A binder to the antirestriction protein ArdR of Gammaproteobacteria faced a mixed chemical problem: the site presented aromatic rings among acidic and basic side chains, so covering nonpolar surface also meant accommodating charges of both signs. All structures and binding effects described here were computed, not measured, and remain predictions however plausible.

Target sequence: MTILKIAAKWRSEHPEHVAFGVVLIWNDKAYAWKNVLRNPEHEQPGAIAVDVDGHVFIAEGGNDYDGAKCWVAKN

Starting minibinder, 82 residues: GEEEEKLIEEIIALLKAYDPAQKFTAEDLKKLYKEDKEAFLRFVKRLLDRIADDLKNGDYVPEGSEAIYKRLKELYERLKAQ

Predicted structure:
């Protein structure tokens, strides 16, 4: 299942969160939702965020213990 | 010691209860503690900060997350003080 389909599936299961925010994905599983894209240091490098418009961001930099340094747009 | 080991095991259980999709297994985390206690503490602190932020901002959280946060923070501070 694609990253966009994973995010859409999660939102379909959580109606309060369908219209905004970002779905966080790790190993092809949605694991969190944030009201706005923020705090890359809270996520492991390689975590994916998908917004309501299908923009994809990846947490980059840092390390697995301290978290990532930034969110980088990929599309 | 035995008390320290029990603290670590409970911390790991709480981490996995909050985020079962996280990269590290329980065995990975036990090994991390033995090899680099400071890195283990940084990893736990990062999740503590994430839980606190999730609760503050009304992000999606698993049921019971406030209790997980309070207990994890207590255990973290006890382990850090050793």

Each candidate was made from, and compared with, the working design, meaning the best one so far. All changes were in the binder.

The first candidate, R42->W, replaced a helix 3 arginine that formed a salt bridge with target D66. Predicted binding was weaker, and the binder could not be placed reliably. Loss of the charge pair or the bulk of the indole may have been responsible.

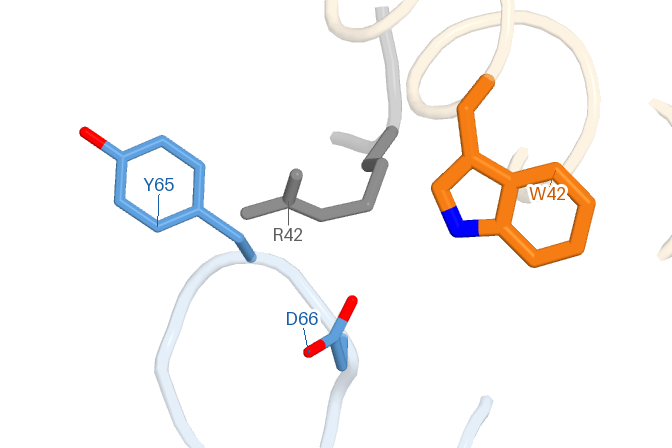
Binder R42->W is shown with the old side chain gray, the new one orange, and target Y65 and D66 blue. Dashes in these pictures mark polar contacts in a single prediction; the text counts only contacts that most of the models share.

In A21->I/R46->H, the loop alanine had rested on target Y31, while the helix 3 arginine had lain against target E41, H42 and D66 and hydrogen-bonded to the backbone of H42, D64 and Y65. Predicted binding was essentially unchanged. I21 still met Y31, but H46 only grazed D66. The contacts did not explain this tolerance.

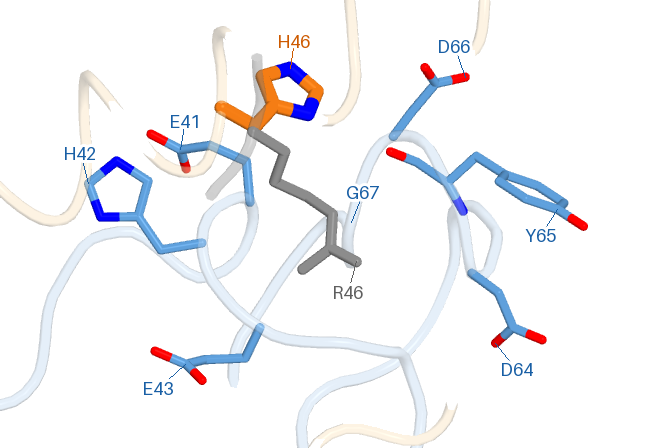
Binder R46->H is shown with target E41 to E43 and D64 to G67.

Q22->L/N57->Q altered a loop glutamine that brushed target Q44 and a helix 3 asparagine that contacted target R38 and bonded through its backbone to N35. The candidate was expected to bind comparably. Both replacements kept these contacts, as might be anticipated for a backbone hydrogen bond.

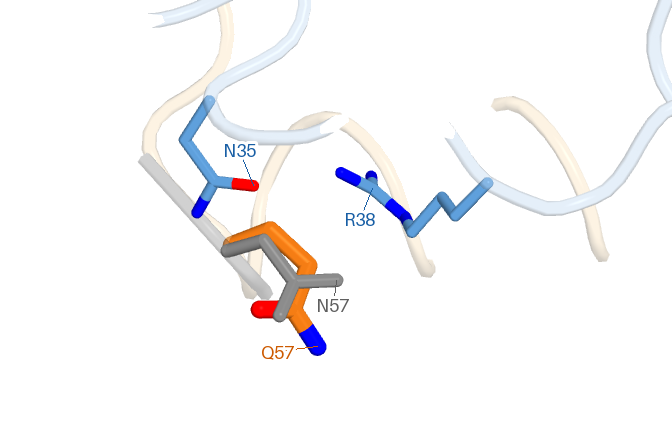
Binder N57->Q appears beside target N35 and R38.

Q22->H changed only the glutamine at the edge of target Q44. The predicted stability of the complex stayed about level. Histidine packed more fully against Q44, apparently to little benefit.

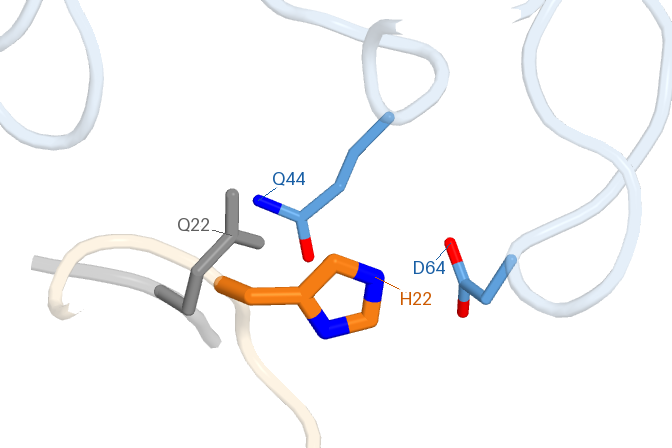
Binder Q22->H is drawn with target Q44 and D64.

Q22->T/L32->R replaced the same glutamine and a helix 2 leucine lying against target Y65. No clear difference in binding was predicted. T22 had no persistent partner, while R32 still met Y65, perhaps using its aliphatic stem as leucine had used its side chain.

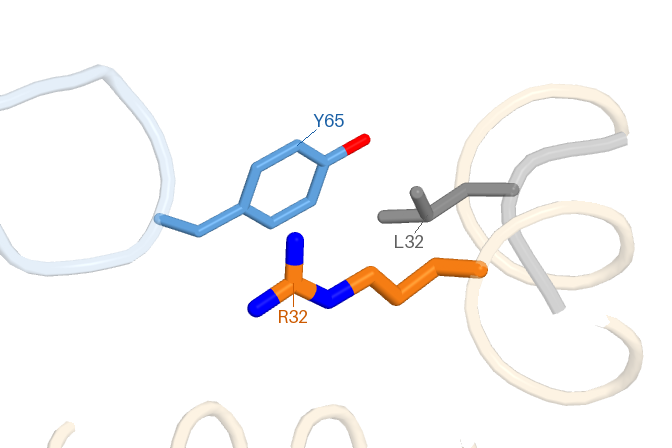
Binder L32->R appears beside target Y65.

In D53->M/Y60->L, the helix 3 aspartate had paired with target R38 and touched H42. The tyrosine, in a loop, had sat among target W10, H14, H17 and W33, sharing a backbone-to-backbone hydrogen bond with W33. The changes were predicted to destabilize the complex, and no dependable binding geometry emerged. Removal of either the charge facing R38 or the ring in the aromatic cluster could have accounted for this, but the two were not separated.

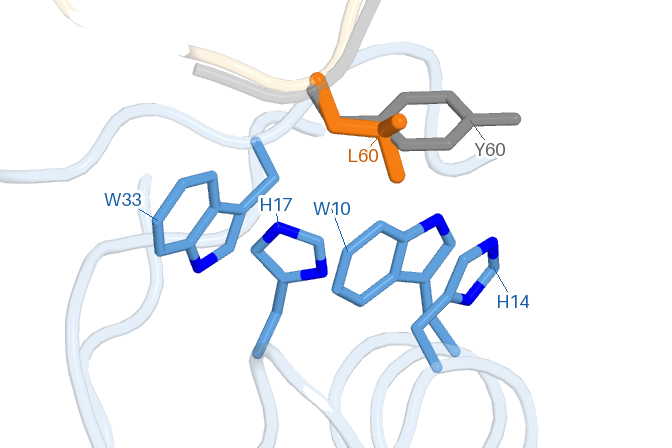
Binder Y60->L is shown with target W10, H14, H17 and W33.

A21->R/K23->N changed the alanine on target Y31 and a loop lysine that contacted target W26 and Q44 and paired with D64. The result was expected to be a similar binder. R21 packed on target W26 and Y31, hydrogen-bonded to Y31 and paired with E43, whereas N23 only skimmed W26 and Q44. The gains may have offset the lost salt bridge.

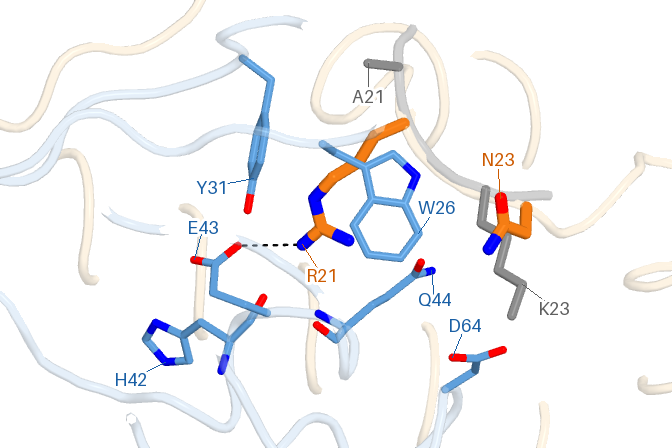
Binder A21->R/K23->N is shown with target W26, Y31, H42, E43, Q44 and D64.

F43->Y/Y60->E involved two aromatics. F43, in helix 3, had packed on target Y65, while Y60 had lain among target W10, H14, H17 and W33 and bonded to the W33 backbone. Predicted binding hardly moved. Y43 stayed on Y65. E60 kept the backbone bond and hydrogen-bonded to H17, but lost H14 and approached the like charge of target E16.

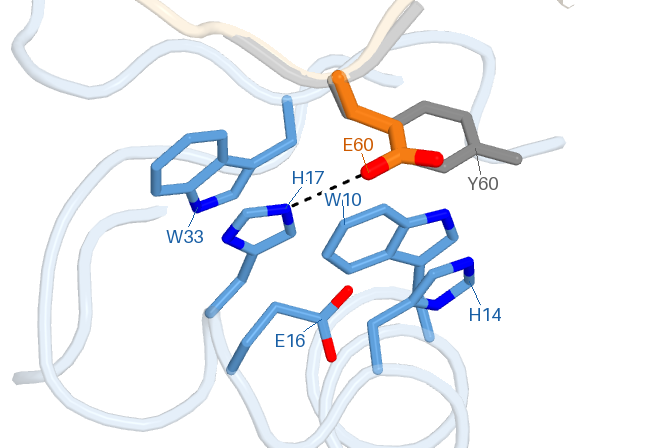
Binder Y60->E is drawn with target W10, H14, E16, H17 and W33.

F43->Y was then tested alone, adding a hydroxyl to the ring against target Y65. It was predicted to stabilize the complex and entered the working design. Y43 only lightly touched target D64 and Y65, and binder D59 lost its salt bridge to target K34, so the contacts left the gain unexplained. By inference, Y60->E had cancelled this benefit in the preceding candidate.

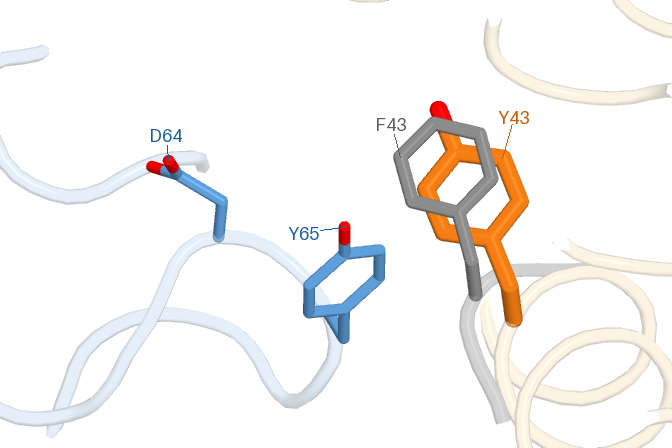
Binder F43->Y appears beside target D64 and Y65.

D59->Y/Y60->L replaced the tyrosine in the target's aromatic cluster and the adjacent aspartate, which touched target K34, bonded to the N35 backbone and paired with R38. This candidate was expected to be a weaker binder. Y59 contacted target W33, K34 and N35 and hydrogen-bonded to N35 and R38, while L60 retained only W10 and H14. Binder N57 also lost its contacts. The missing salt bridge and W33 backbone bond were both plausible causes.

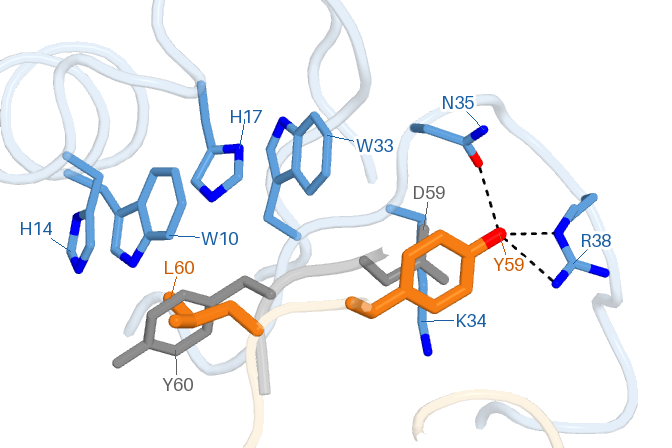
Binder D59->Y/Y60->L is shown with target W10, H14, H17, W33, K34, N35 and R38.

Y60->F removed just the hydroxyl from the ring among target W10, H14, H17 and W33. Binding was predicted to be much the same. Phenylalanine preserved the packing and the backbone bond, suggesting that the hydroxyl contributed little.

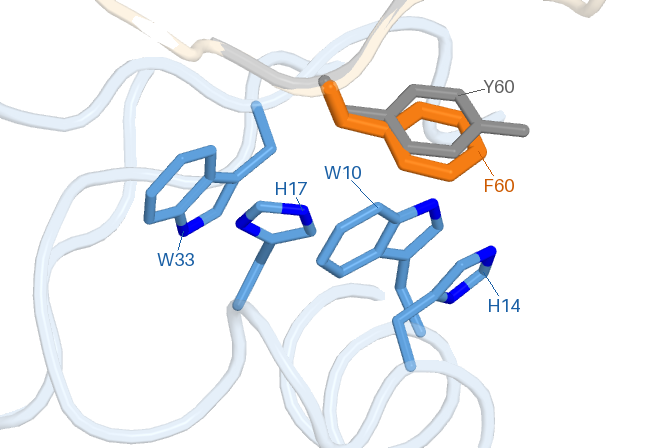
Binder Y60->F is drawn with target W10, H14, H17 and W33.

In R46->Q/D54->L, the arginine had been touching target D66 and bonding to the H42 backbone, and the helix 3 aspartate had paired with target K34. Together the changes were predicted to destabilize the complex. Q46 bonded to the target E41 backbone instead, and L54 merely packed on K34. Since histidine had been tolerated at position 46, the lost salt bridge seemed the likelier cause, though neither change was isolated.

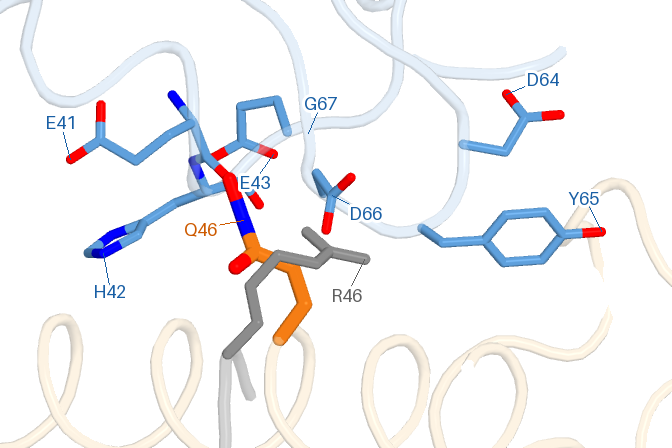
Binder R46->Q is shown with target E41 to E43 and D64 to G67.

A39->K/R50->M changed two helix 3 residues. A39 by then had no stable partner, whereas R50 contacted target Y31 and H42, paired with E43 and lay near the positive K34. Predicted binding was far stronger, and both changes were carried forward. K39 reached target Y65, M50 packed on H42, and binder D54 settled against K34. Added packing and relief of charge repulsion may both have helped.

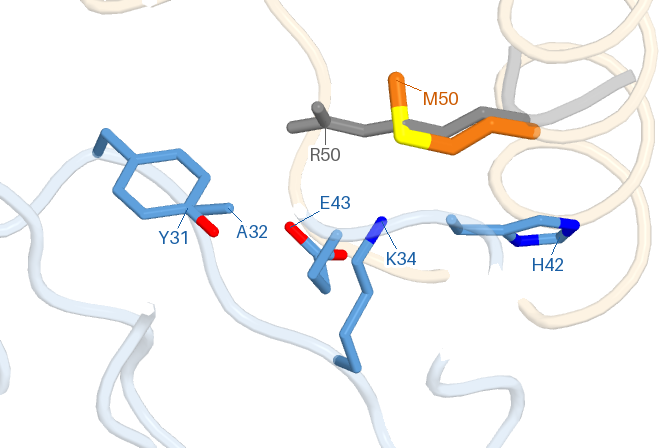
Binder R50->M appears with target Y31, A32, K34, H42 and E43.

K23->P replaced the lysine that touched target W26 and Q44 and paired with D64. The change was predicted to be roughly neutral. Proline packed on Q44 and D64 without a salt bridge, which suggested that this charge pair was dispensable.

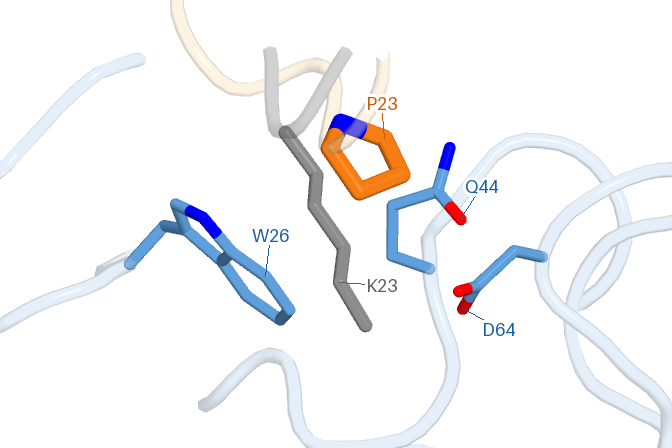
Binder K23->P is drawn with target W26, Q44 and D64.

D19->N/D49->A neutralized a loop aspartate grazing target Y31 and a helix 3 aspartate grazing target H42. The candidate was expected to be a stronger binder and became the working design. Both contacts stayed marginal and offered no explanation, although less negative charge may have suited the site's acidic loops.

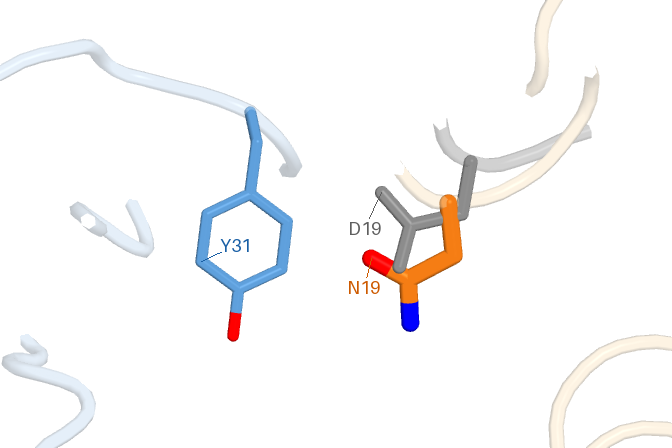
Binder D19->N appears beside target Y31.

M50->T/N57->Y altered the methionine on target H42 and the asparagine engaging target N35 and R38. Weaker binding was predicted. Both new residues kept those partners, but binder D54 no longer packed on target K34. Threonine, being short and beta-branched, may have suited the helix poorly, though its effect could not be separated from the tyrosine's.

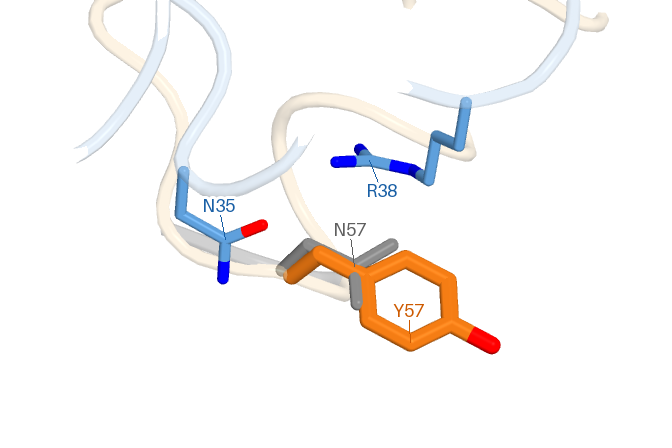
Binder N57->Y is shown with target N35 and R38.

M50->R alone restored arginine in place of the methionine against target H42. The reversal was predicted to destabilize the complex. R50 regained target Y31 and the E43 salt bridge, and binder D53 and D59 paired with target K34, while D54 lost its packing there. Methionine was thus favored despite fewer salt bridges. The close approach of arginine to K34 did not recur, so the cost of partly burying a charge may be a better explanation than repulsion.

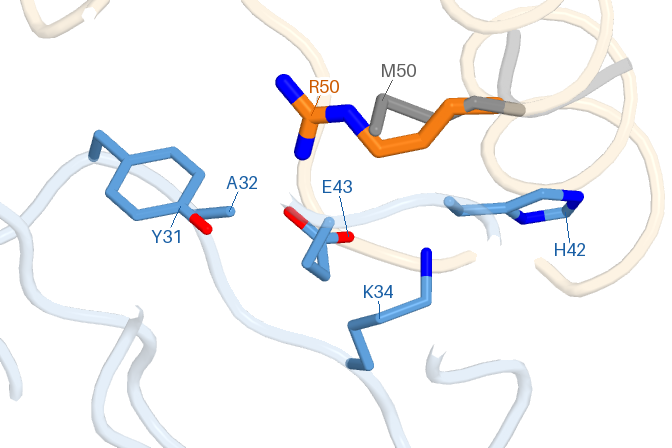
Binder M50->R is drawn with target Y31, A32, K34, H42 and E43.

A21->P/M50->R combined that reversal with a change to the alanine now resting on target W26 and Y31. This was expected to be a much weaker binder. P21 kept both contacts, and R50 behaved as before. The larger penalty implicated proline, possibly through strain in the loop backbone.

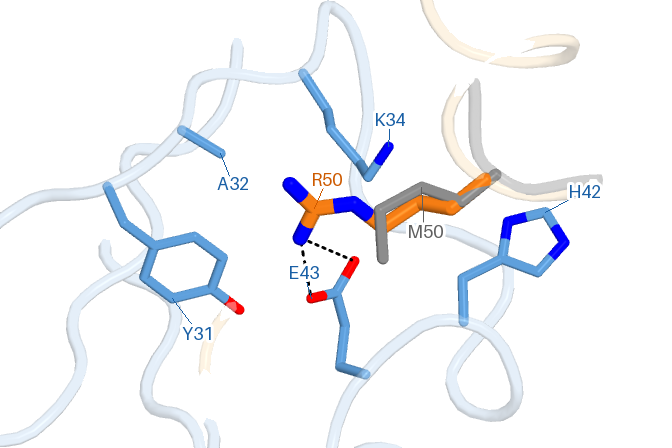
Binder M50->R is shown among target Y31, A32, K34, H42 and E43.

N57->E/D59->W replaced the asparagine at target N35 and R38 and the aspartate engaging target K34, N35 and R38. The pair was predicted to destabilize the complex greatly. E57 still met N35 and R38, while W59 packed on target F20, W33 and N35 and bonded through its backbone to H17. Position 59 lost its salt bridge, and binder Y60 lost its backbone bond to W33, suggesting that the indole had displaced the loop.

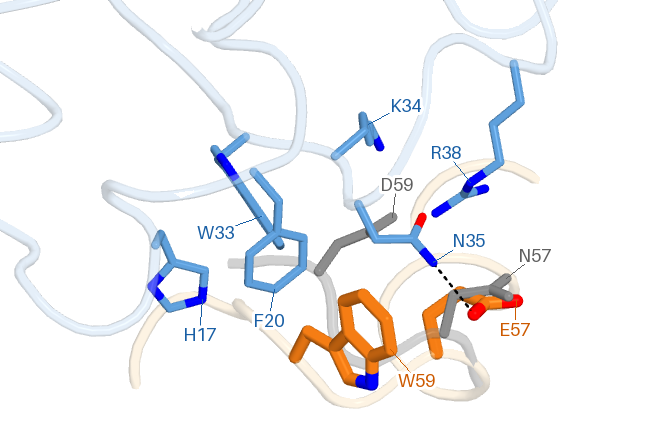
Binder N57->E/D59->W appears with target H17, F20, W33, K34, N35 and R38.

The best design overall carried D19->N/A39->K/F43->Y/D49->A/R50->M. Its interface was modelled with confidence, and its predicted binding was far stronger than that of the starting design.

Final sequence: GEEEEKLIEEIIALLKAYNPAQKFTAEDLKKLYKEDKEKFLRYVKRLLAMIADDLKNGDYVPEGSEAIYKRLKELYERLKAQ

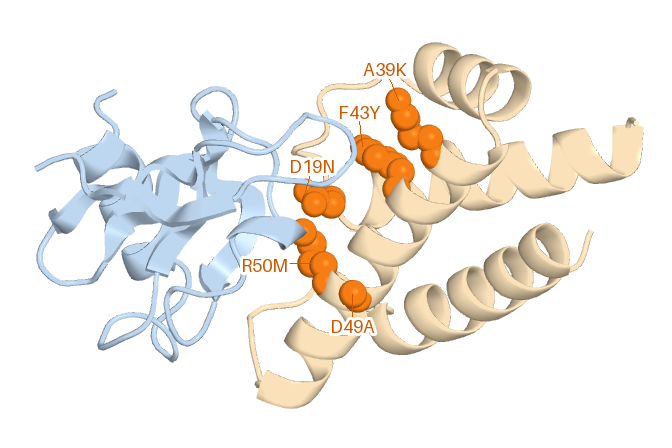
The final complex is shown with the target pale blue, the binder pale orange and the side chains differing from the start as orange spheres.

The predictions favored a binder with packing at both ends of the site and acidic side chains facing its basic patch. Binder F24, L32, K39 and Y43 gathered around target Y65, with tyrosine preferred to phenylalanine at 43. Either ring served at binder position 60, among target W10, H14, H17 and W33. Binder D53, D54 and D59 paired with target K34 or R38, and binder R42 with target D66. Against target H42, methionine was preferred to arginine at position 50, and neutral residues at binder positions 19 and 49 were favored as a pair. Positions 22 and 23 were permissive. The predictions argued against tryptophan at 42 and, on the evidence of combined changes only, against proline at 21, methionine at 53, leucine at 54, large aromatics at 59, leucine or glutamate at 60, and threonine at 50 together with tyrosine at 57.